User: What surface of the bacterial SsrA-binding protein does this nanobody cover?

Target: MKIFNRRAKHDYFLLESIEAGIALTGNEAKSLLLGRAELGSSFVRIRDGEAWLVGVNIPPHGGIQGHDPLRLRKLLLNKEEITSLETKMKQQKLTLVPVSLYNKGRLIKAKLALARGKRQFEKREAKRRKDLDREAEIALKDR

Starting nanobody: EVQLVESGGGVVQPGGSLRLSCVASRILVSEHIMAWYRQTPGNQRDWLATIYPNGILLYADSVKGRFTVSRDNAKNTVYLQMNSLRPEDTALYYCRDVTDDYWGQGTLVTVSS

In silico complex, binder last:
Amino acid sequence: MKIFNRRAKHDYFLLESIEAGIALTGNEAKSLLLGRAELGSSFVRIRDGEAWLVGVNIPPHGGIQGHDPLRLRKLLLNKEEITSLETKMKQQKLTLVPVSLYNKGRLIKAKLALARGKRQFEKREAKRRKDLDREAEIALKDR
Amino acid sequence: EVQLVESGGGVVQPGGSLRLSCVASRILVSEHIMAWYRQTPGNQRDWLATIYPNGILLYADSVKGRFTVSRDNAKNTVYLQMNSLRPEDTALYYCRDVTDDYWGQGTLVTVSS
């Protein structure tokens, strides 16, 4: 199983990446193995020495009650990794975003990337320059 | 500080419709993950629907086909259109800014004869 954050390259310049585990419930793991998640506009928040995956929607498997698909999920990283990421994020004004979720055996992992946001103007200019002066190809491709 | 103000709740007959509004301040609803939840007394809040900045919409199975989440960026407002309402939809409805983890105070919907 592999689930991509399809918006990541559109919204950000992606820099170095790191792999992390995710603290999941059994129900969440079942949904992920079926490829059911939405990663768009999600990010990682570091608070009190812990890394948290924010905004990933994992729908319930089997219609259980009390499930919150937007639950905050602890990322499994060691303290040195968290400190290094936090320092880079502060010094370089970067965010940390999930690029993909995938299984490694029975474990589910996230590829996280340091990222710099694109300005709306810069995104429009890049698309415009790639096109043959406003060809309909813009409407056919995700840029 | 982010403020979310829900409105549009009220009393409606079974089978009726309501549109809830959530007006946001200090954030742009177009740039945040916004969601609707509801709560009955003694229970945890139940997730209903999410609208992502990229326009993706997700719904709980219990409301899929009956409820529609949308937004109006000019008014900085998120909506929940609720159709074919049932007595079990009676609850306090909350708007949530998932990105920054803020909640509104809720608006009460009562579905009864």
């Amino acid at each position: 199983m592999k689930i991509f954050n399809r918006r990541a390259k559109h919204d950000y310049f992606l820099l170095e990446s790191i792999e992390a585990g995710i603290a999941l419930t059994g129900n969440e793991a079942k949904s992920l193995l079926l490829g059911r998640a939405e990663l768009g506009s999600s990010f990682v928040r570091i608070r009190d020495g812990e890394a948290w995956l924010v905004g990933v929607n994992i729908p319930p498997h089997g219609g259980i009650q009390g499930h919150d698909p937007l639950r905050l999920r602890k990322l499994l990283l060691n303290k040195e990794e968290i400190t290094s990421l936090e320092t880079k994020m502060k010094q370089q004004k970067l965010t940390l975003v999930p690029v993909s979720l995938y299984n490694k055996g029975r474990l589910i992992k996230a590829k996280l990337a340091l990222a710099r946001g694109k300005r709306q103007f810069e995104k429009r200019e890049a698309k415009r320059r790639k096109d043959l002066d406003r060809e309909a190809e813009i409407a056919l491709k995700d840029r | 500080e982010v403020q979310l103000v829900e409105s549009g709740g009220g009393v409606v007959q079974p089978g009726g419709s309501l549109r809830l509004s959530c007006v946001a301040s200090r954030i742009l609803v177009s740039e945040h993950i916004m969601a609707w939840y509801r709560q009955t007394p003694g229970n945890q809040r139940d997730w209903l629907a999410t609208i992502y900045p990229n326009g993706i919409l997700l719904y709980a199975d219990s409301v899929k086909g009956r409820f529609t989440v949308s937004r109006d960026n000019a008014k900085n407002t998120v909506y929940l259109q609720m159709n074919s309402l049932r007595p079990e939809d009676t609850a306090l409805y909350y708007c949530r800014d998932v990105t920054d983890d803020y909640w509104g105070q809720g608006t009460l919907v009562t579905v009864s004869s």

Expert: It covers target strand residues F43 and R45 and nearby loops carrying E38, G40, S41, G55, N57 and D68 through L70. Numbering is sequential along each chain, with no antibody scheme. All structures and binding outcomes here are computed, not measured. Each design is compared with the baseline, the best so far.

User: Binder L58 in CDR2 rests against target E38 and N57, while binder T99 in CDR3 meets target F43 and forms a backbone hydrogen bond with R45. Do L to V at position 58 and T to V at position 99 strengthen or weaken the complex?

Expert: They are predicted to weaken it greatly. Binder V99 keeps both contacts, but the shorter V58 hardly reaches its partners, and the pose shifts. Lost reach or the missing threonine hydroxyl could contribute.

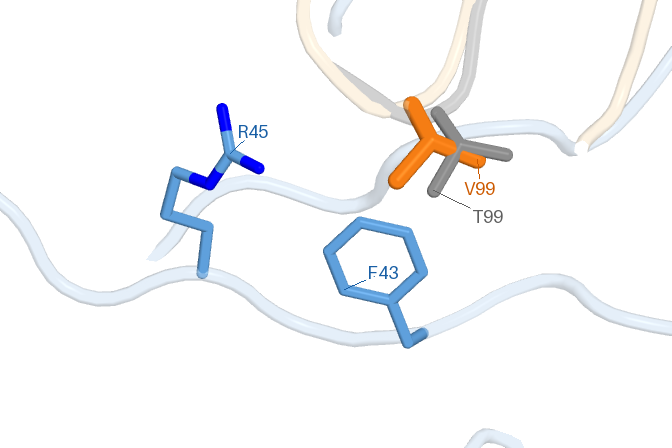
T to V at position 99 beside target F43 and R45, with the old side chain gray, the new orange and target residues blue. Here and below, any dashes link polar atoms that lie close in one sampled model; the discussion ignores those that don't recur across predictions.

User: Binder T50 grazes target N57 and L70, and binder N54 grazes target R7 and E38. Would T to Y at position 50 with N to D at position 54 be preferred over the baseline?

Expert: No, the baseline is predicted to bind far better. No reliable pose emerges. Tyrosine may crowd the target loops, though the edits' effects cannot be separated.

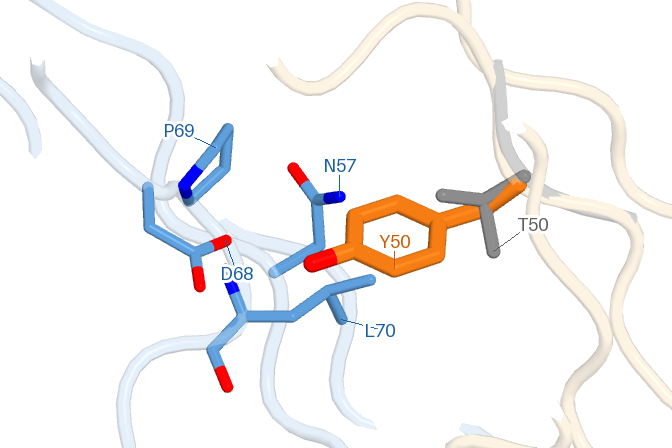
T to Y at position 50, overlaid on the baseline pose near target N57 and L70.

User: Binder I33 touches target S41 and G55. Binder Y52 lies against target E38 and G40 and hydrogen-bonds to the backbone of G55 and N57. Is I to E at position 33 with Y to F at position 52 cause for worry or hope?

Expert: Worry: predicted binding is much worse, with no dependable pose. Burying a charge and removing a hydrogen-bonding hydroxyl are both plausible costs.

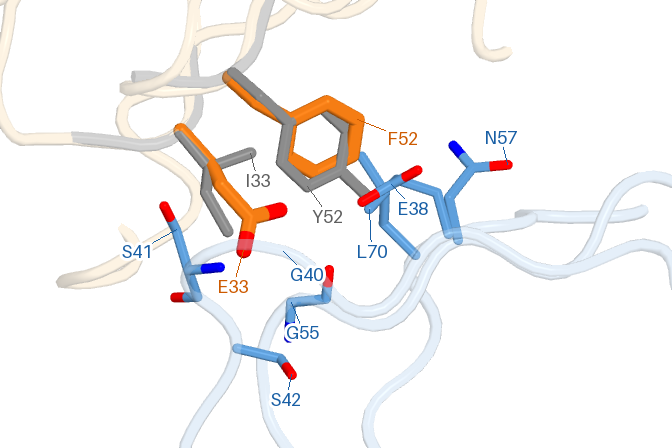
I to E at position 33 and Y to F at position 52, overlaid on the baseline pose near target S41, G55 and N57.

User: Binder T99 contacts target F43 and R45, and binder D100 forms a salt bridge with that arginine. What do T to S at position 99 and D to E at position 100 do to binding?

Expert: Nothing notable; predicted binding holds about steady, and the baseline stays. Binder S99, also small and polar, preserves both contacts. Binder E100 only brushes target R45, suggesting that bridge is dispensable here.

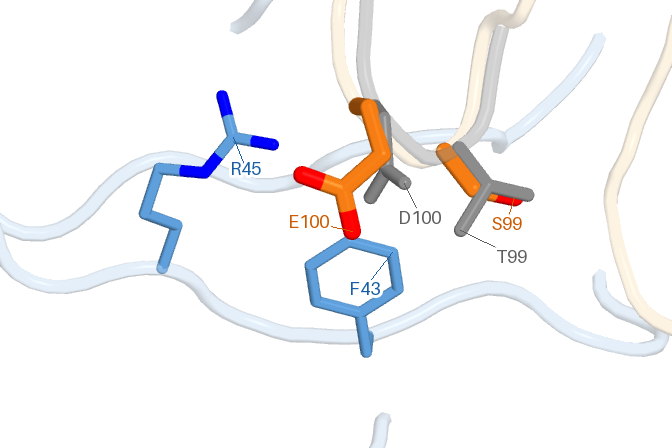
T to S at position 99 and D to E at position 100 beside target F43 and R45.

User: Binder I33 sits against target S41 and G55, while binder N54 skims target R7 and E38. What happens with I to K at position 33 and N to I at position 54?

Expert: Predicted binding deteriorates sharply, and the nanobody's placement is uncertain. Position 33 may dislike either charge, or isoleucine may suit the polar surroundings of 54 poorly.

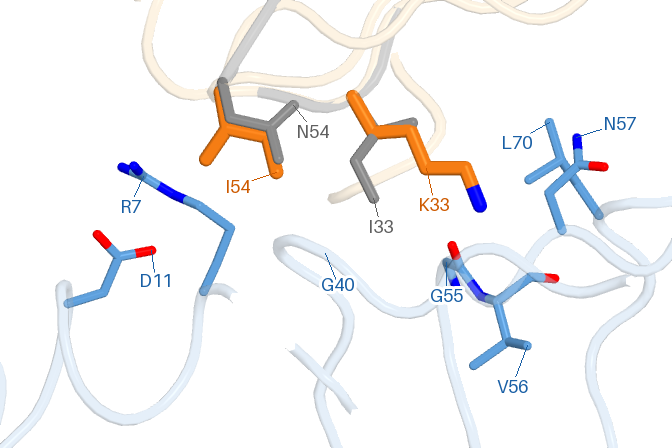
I to K at position 33 and N to I at position 54, overlaid on the baseline pose near target R7 and G55.

User: Binder Y52 bonds to the target backbone, and binder N54 just reaches target R7. Are Y to S at position 52 and N to R at position 54 worth it?

Expert: Probably not; binding is predicted to fall steeply, without a trustworthy pose. Serine gives up the ring's packing surface, and arginine may repel target R7.

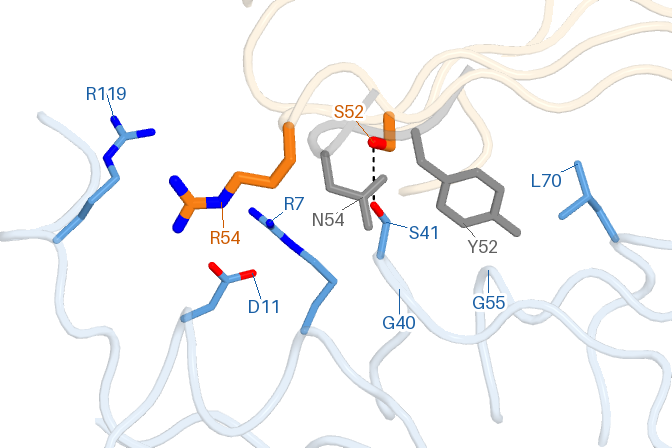
Y to S at position 52 and N to R at position 54 near target R7, G40 and G55.

User: Binder T50 brushes target N57 and L70, and binder Y52 bonds to target G55 and N57. Do T to D at position 50 and Y to F at position 52 strengthen or weaken the complex?

Expert: The modelled complex is far weaker, its geometry unresolved. The missing tyrosine hydroxyl is again a suspect, as is a carboxylate without a partner.

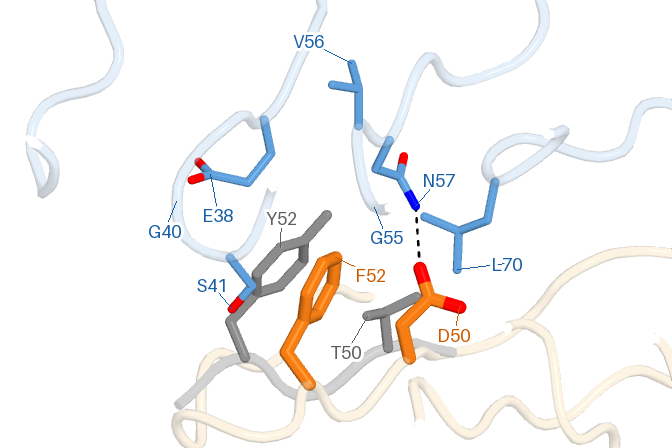
T to D at position 50 and Y to F at position 52 near target G55, N57 and L70.

User: Binder I33 contacts target S41 and G55, and binder Y52 spans target E38, G40, G55 and N57. Would I to V at position 33 with Y to H at position 52 be preferred?

Expert: No, the baseline is expected to bind better. Binder V33 only grazes target S41, and binder H52 trades tyrosine's contacts for a hydrogen bond to the target G40 backbone. Both may be too short to fill the site.

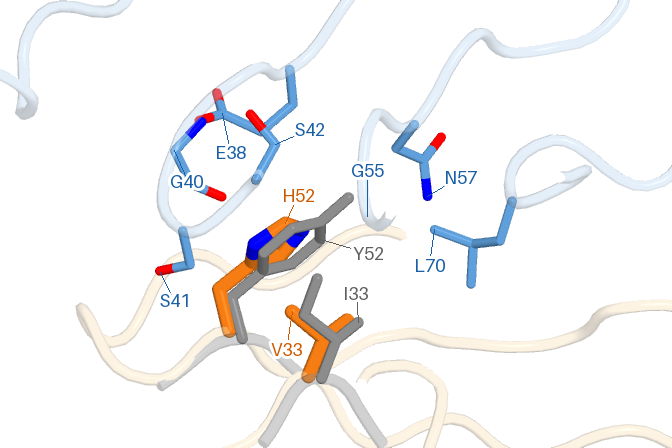
I to V at position 33 and Y to H at position 52 near target G40, S41 and G55.

User: Binder I56 skims target E38, and binder R96 forms a salt bridge with target D68. Should I to T at position 56 with R to Y at position 96 worry or encourage me?

Expert: Some worry is warranted, as binding is predicted to worsen. Neither new residue holds a steady contact, and binder V98 leaves target L70. Losing the charge pair is a likely cause.

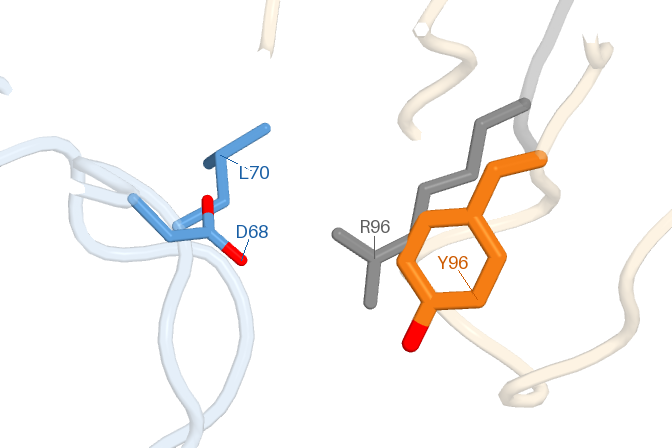
R to Y at position 96 near target D68 and L70.

User: Binder Y52 has its packing and backbone bonds, while binder I56 hardly meets target E38. What do Y to Q at position 52 and I to Y at position 56 do?

Expert: They greatly weaken predicted binding. Binder Y56 now rests on target E38, but binder Q52 merely brushes target E38, G40 and S41. The added packing apparently cannot replace the original tyrosine's hold.

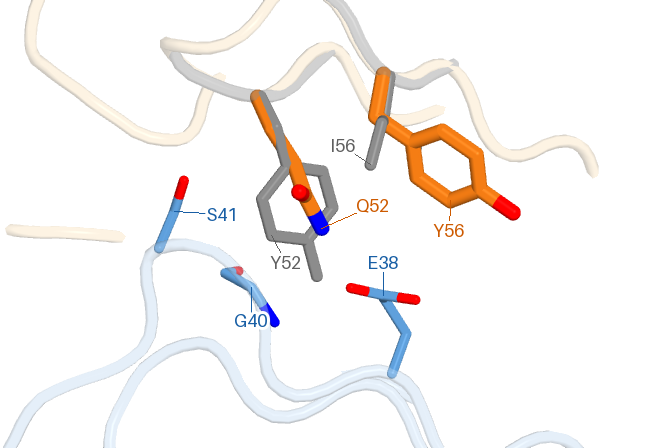
Y to Q at position 52 and I to Y at position 56 near target E38, G40 and S41, with the baseline overlaid on the new pose.

User: Binder V98 leans on target L70, and binder T99 on target F43. What happens with V to L at position 98 and T to F at position 99?

Expert: Binding is expected to deteriorate badly, and no convincing pose appears. Although both partners are hydrophobic, there may be little room for extra bulk.

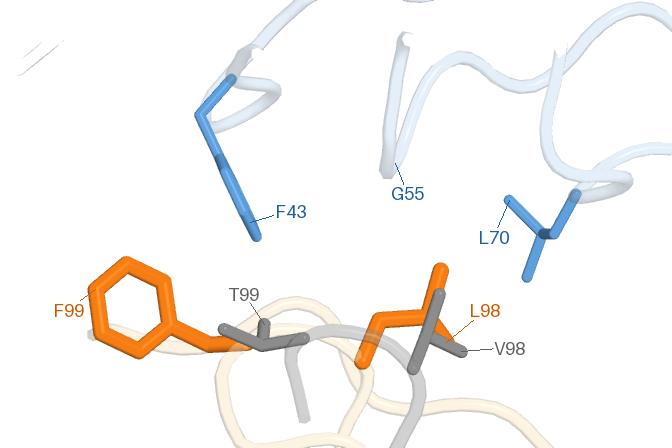
V to L at position 98 and T to F at position 99 near target F43 and L70.

User: Binder I33 meets target S41 and G55, and binder N54 lightly touches target R7 and E38. Are I to Y at position 33 and N to Y at position 54 worthwhile?

Expert: Probably not; a large loss is predicted, with no settled pose. The rings may be too big to fit against these loops.

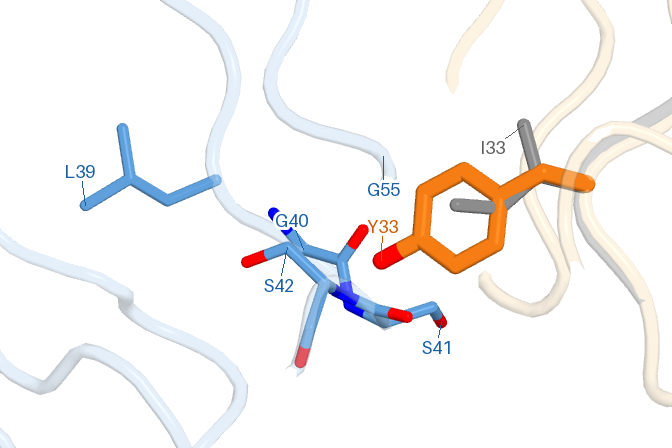
I to Y at position 33, overlaid on the baseline pose near target G40, S41 and G55.

User: Binder N54 grazes target R7 and E38, and binder L58 lies against target E38 and N57. Do N to D at position 54 and L to R at position 58 strengthen or weaken the complex?

Expert: They are predicted to strengthen it, and both enter the baseline. Binder D54 forms a salt bridge with target R7 and hydrogen-bonds to S41, while binder R58 packs and pairs its charge with target E38. Complementary charges probably explain the gain, which also casts suspicion on Y50 in the earlier design containing D54.

Binder Q44, I56 and D101 gain packing against target G66, R7 and L72, respectively. Binder I33 loses its packing, and binder Y52 leaves target E38.

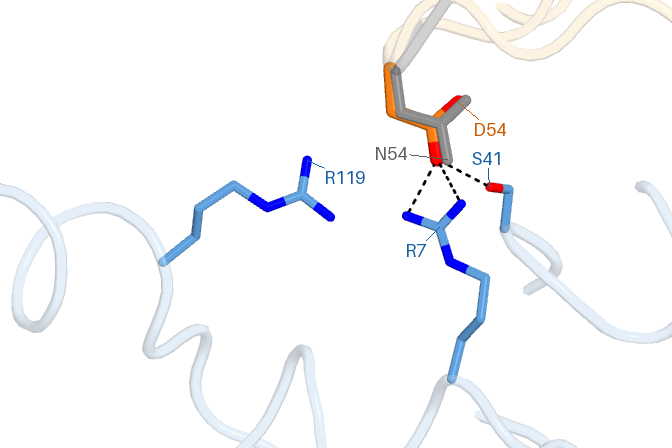
N to D at position 54 near target R7 and S41, with the previous baseline overlaid on the new pose.

User: Binder T99 still contacts target F43 and R45, and binder D100 pairs with that arginine. Would T to I at position 99 with D to S at position 100 be preferred over this baseline?

Expert: No, the baseline is predicted to bind far better. Binder I99 retains the contacts, but S100 loses the bridge. An earlier design loses it harmlessly, so contacts alone don't explain this. A negative charge at 100 or a small polar residue at 99 may matter.

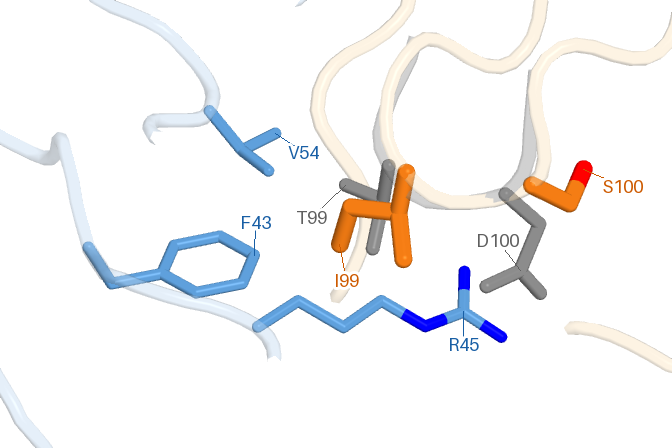
T to I at position 99 and D to S at position 100 near target F43 and R45, with the baseline overlaid on the new pose.

User: Binder D54 engages target R7 and S41, and binder R58 pairs with target E38. Should I be wary or hopeful about D to N at position 54 with R to K at position 58?

Expert: Wary; predicted binding worsens. Binder K58 keeps the packing and salt bridge, while binder N54 keeps its bond to target S41 but loses the bridge to R7. That points to the charge at 54, though lysine may contribute.

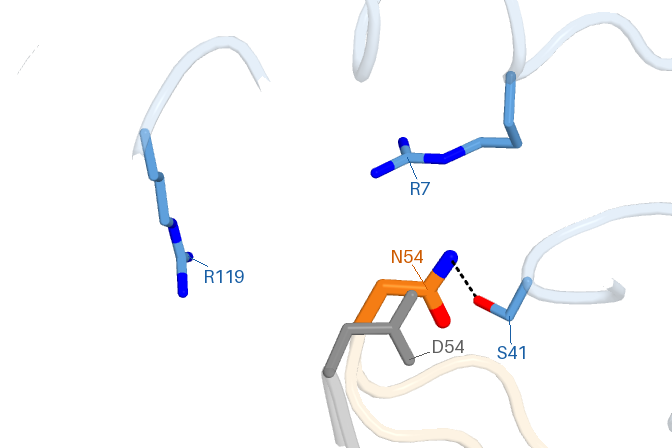
D to N at position 54 near target R7 and S41.

User: Binder P53 has no steady contact in this baseline, and binder I56 rests on target R7. What do P to I at position 53 and I to T at position 56 do?

Expert: They greatly strengthen predicted binding, and both join the baseline. Binder I53 packs against target F43, and binder T56 hydrogen-bonds to target R7 and S41. Each seems to match its surroundings: hydrocarbon against a ring, hydroxyl among polar groups. Neither can take sole credit.

Binder I33, W47 and Y52 gain packing against target V54, L70 and G55, respectively. Binder R58 loses its packing but keeps its bridge, and binder T99 loses its backbone bond.

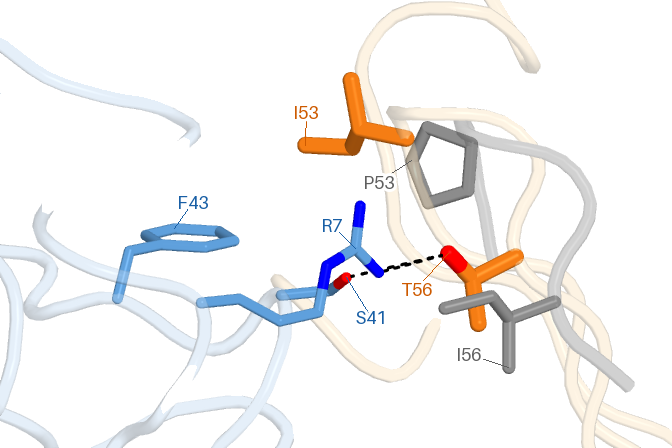
P to I at position 53 and I to T at position 56 near target R7, S41 and F43.

User: Binder R96 pairs with target D68. Binder D100 now bridges target R45 and R47, with a backbone hydrogen bond to the latter. What happens with R to I at position 96 and D to S at position 100?

Expert: Computed binding deteriorates severely, leaving no reliable pose. Neutral side chains cannot form those salt bridges, which probably help position CDR3.

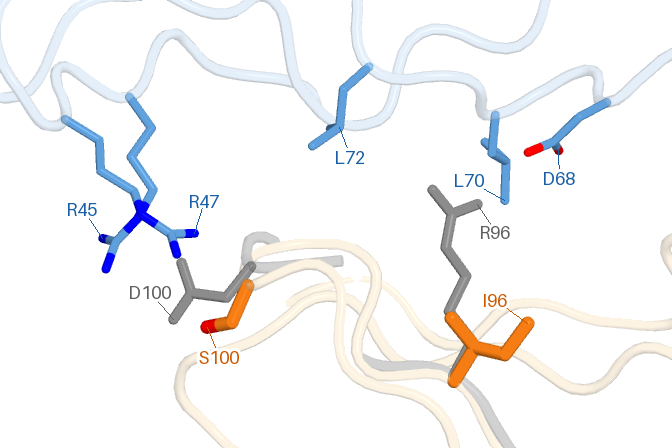
R to I at position 96 and D to S at position 100, overlaid on the baseline pose near target R45, R47 and D68.

User: Binder V98 touches target L70, and binder D101 touches target L72. Are V to Q at position 98 and D to V at position 101 worth it?

Expert: Probably not; predicted binding drops steeply, and placement is uncertain. Glutamine may be too large and polar for target L70, while valine's share is unclear.

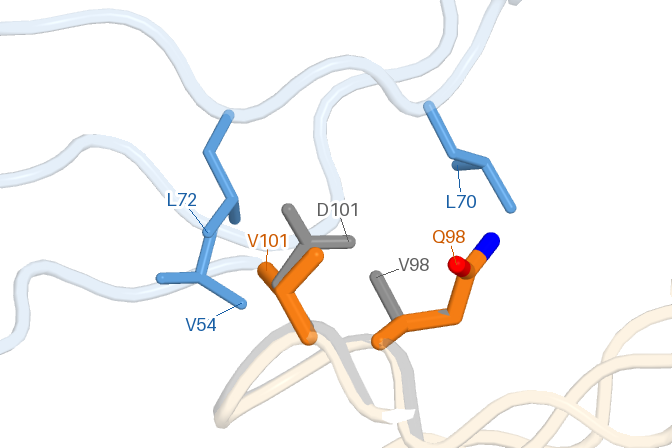
V to Q at position 98 and D to V at position 101, overlaid on the baseline pose near target L70 and L72.

User: Which design comes out best?

Expert: The one combining P to I at position 53, N to D at position 54, I to T at position 56 and L to R at position 58, all in CDR2. It is predicted to bind far better than the start, with a confidently modelled interface.

Final nanobody: EVQLVESGGGVVQPGGSLRLSCVASRILVSEHIMAWYRQTPGNQRDWLATIYIDGTLRYADSVKGRFTVSRDNAKNTVYLQMNSLRPEDTALYYCRDVTDDYWGQGTLVTVSS

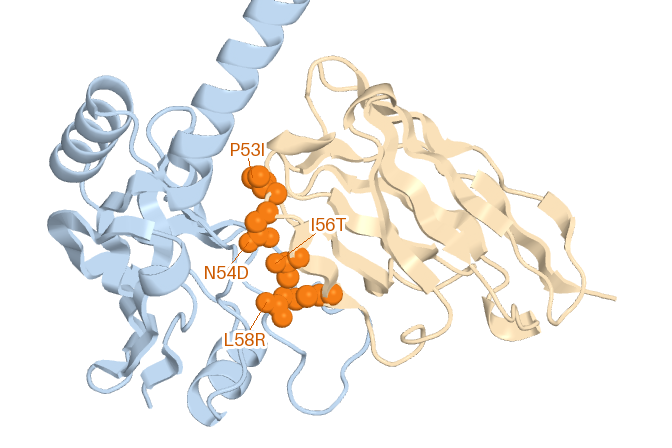
The whole final complex, with the target pale blue, the binder pale orange and the changed side chains as orange spheres.

User: What does this target want from a binder?

Expert: The predictions favor complementary charges around closely fitted hydrophobic contacts. Acidic binder residues at 54 and 100 face target R7 and the R45/R47 pair, respectively, although the first also sits near the like charge of target D11. Binder arginines at 58 and 96 meet target E38 and D68.

Binder I33 and I53 cover target F43, while binder W47, T50 and V98 cover target L70. Hydroxyl-bearing residues suit the polar spots: binder Y52 at the target G55 backbone, binder T56 at target R7 and S41, and binder Y37 at target D68. Position 99 appears to prefer small, polar threonine or serine.

Because the edits come in pairs, individual preferences are inferences. Still, the predictions argue against charge or a large ring at binder position 33, tyrosine or aspartate at 50, replacing Y52, enlarging 98 and 99, and neutralizing 54, 96 or 100.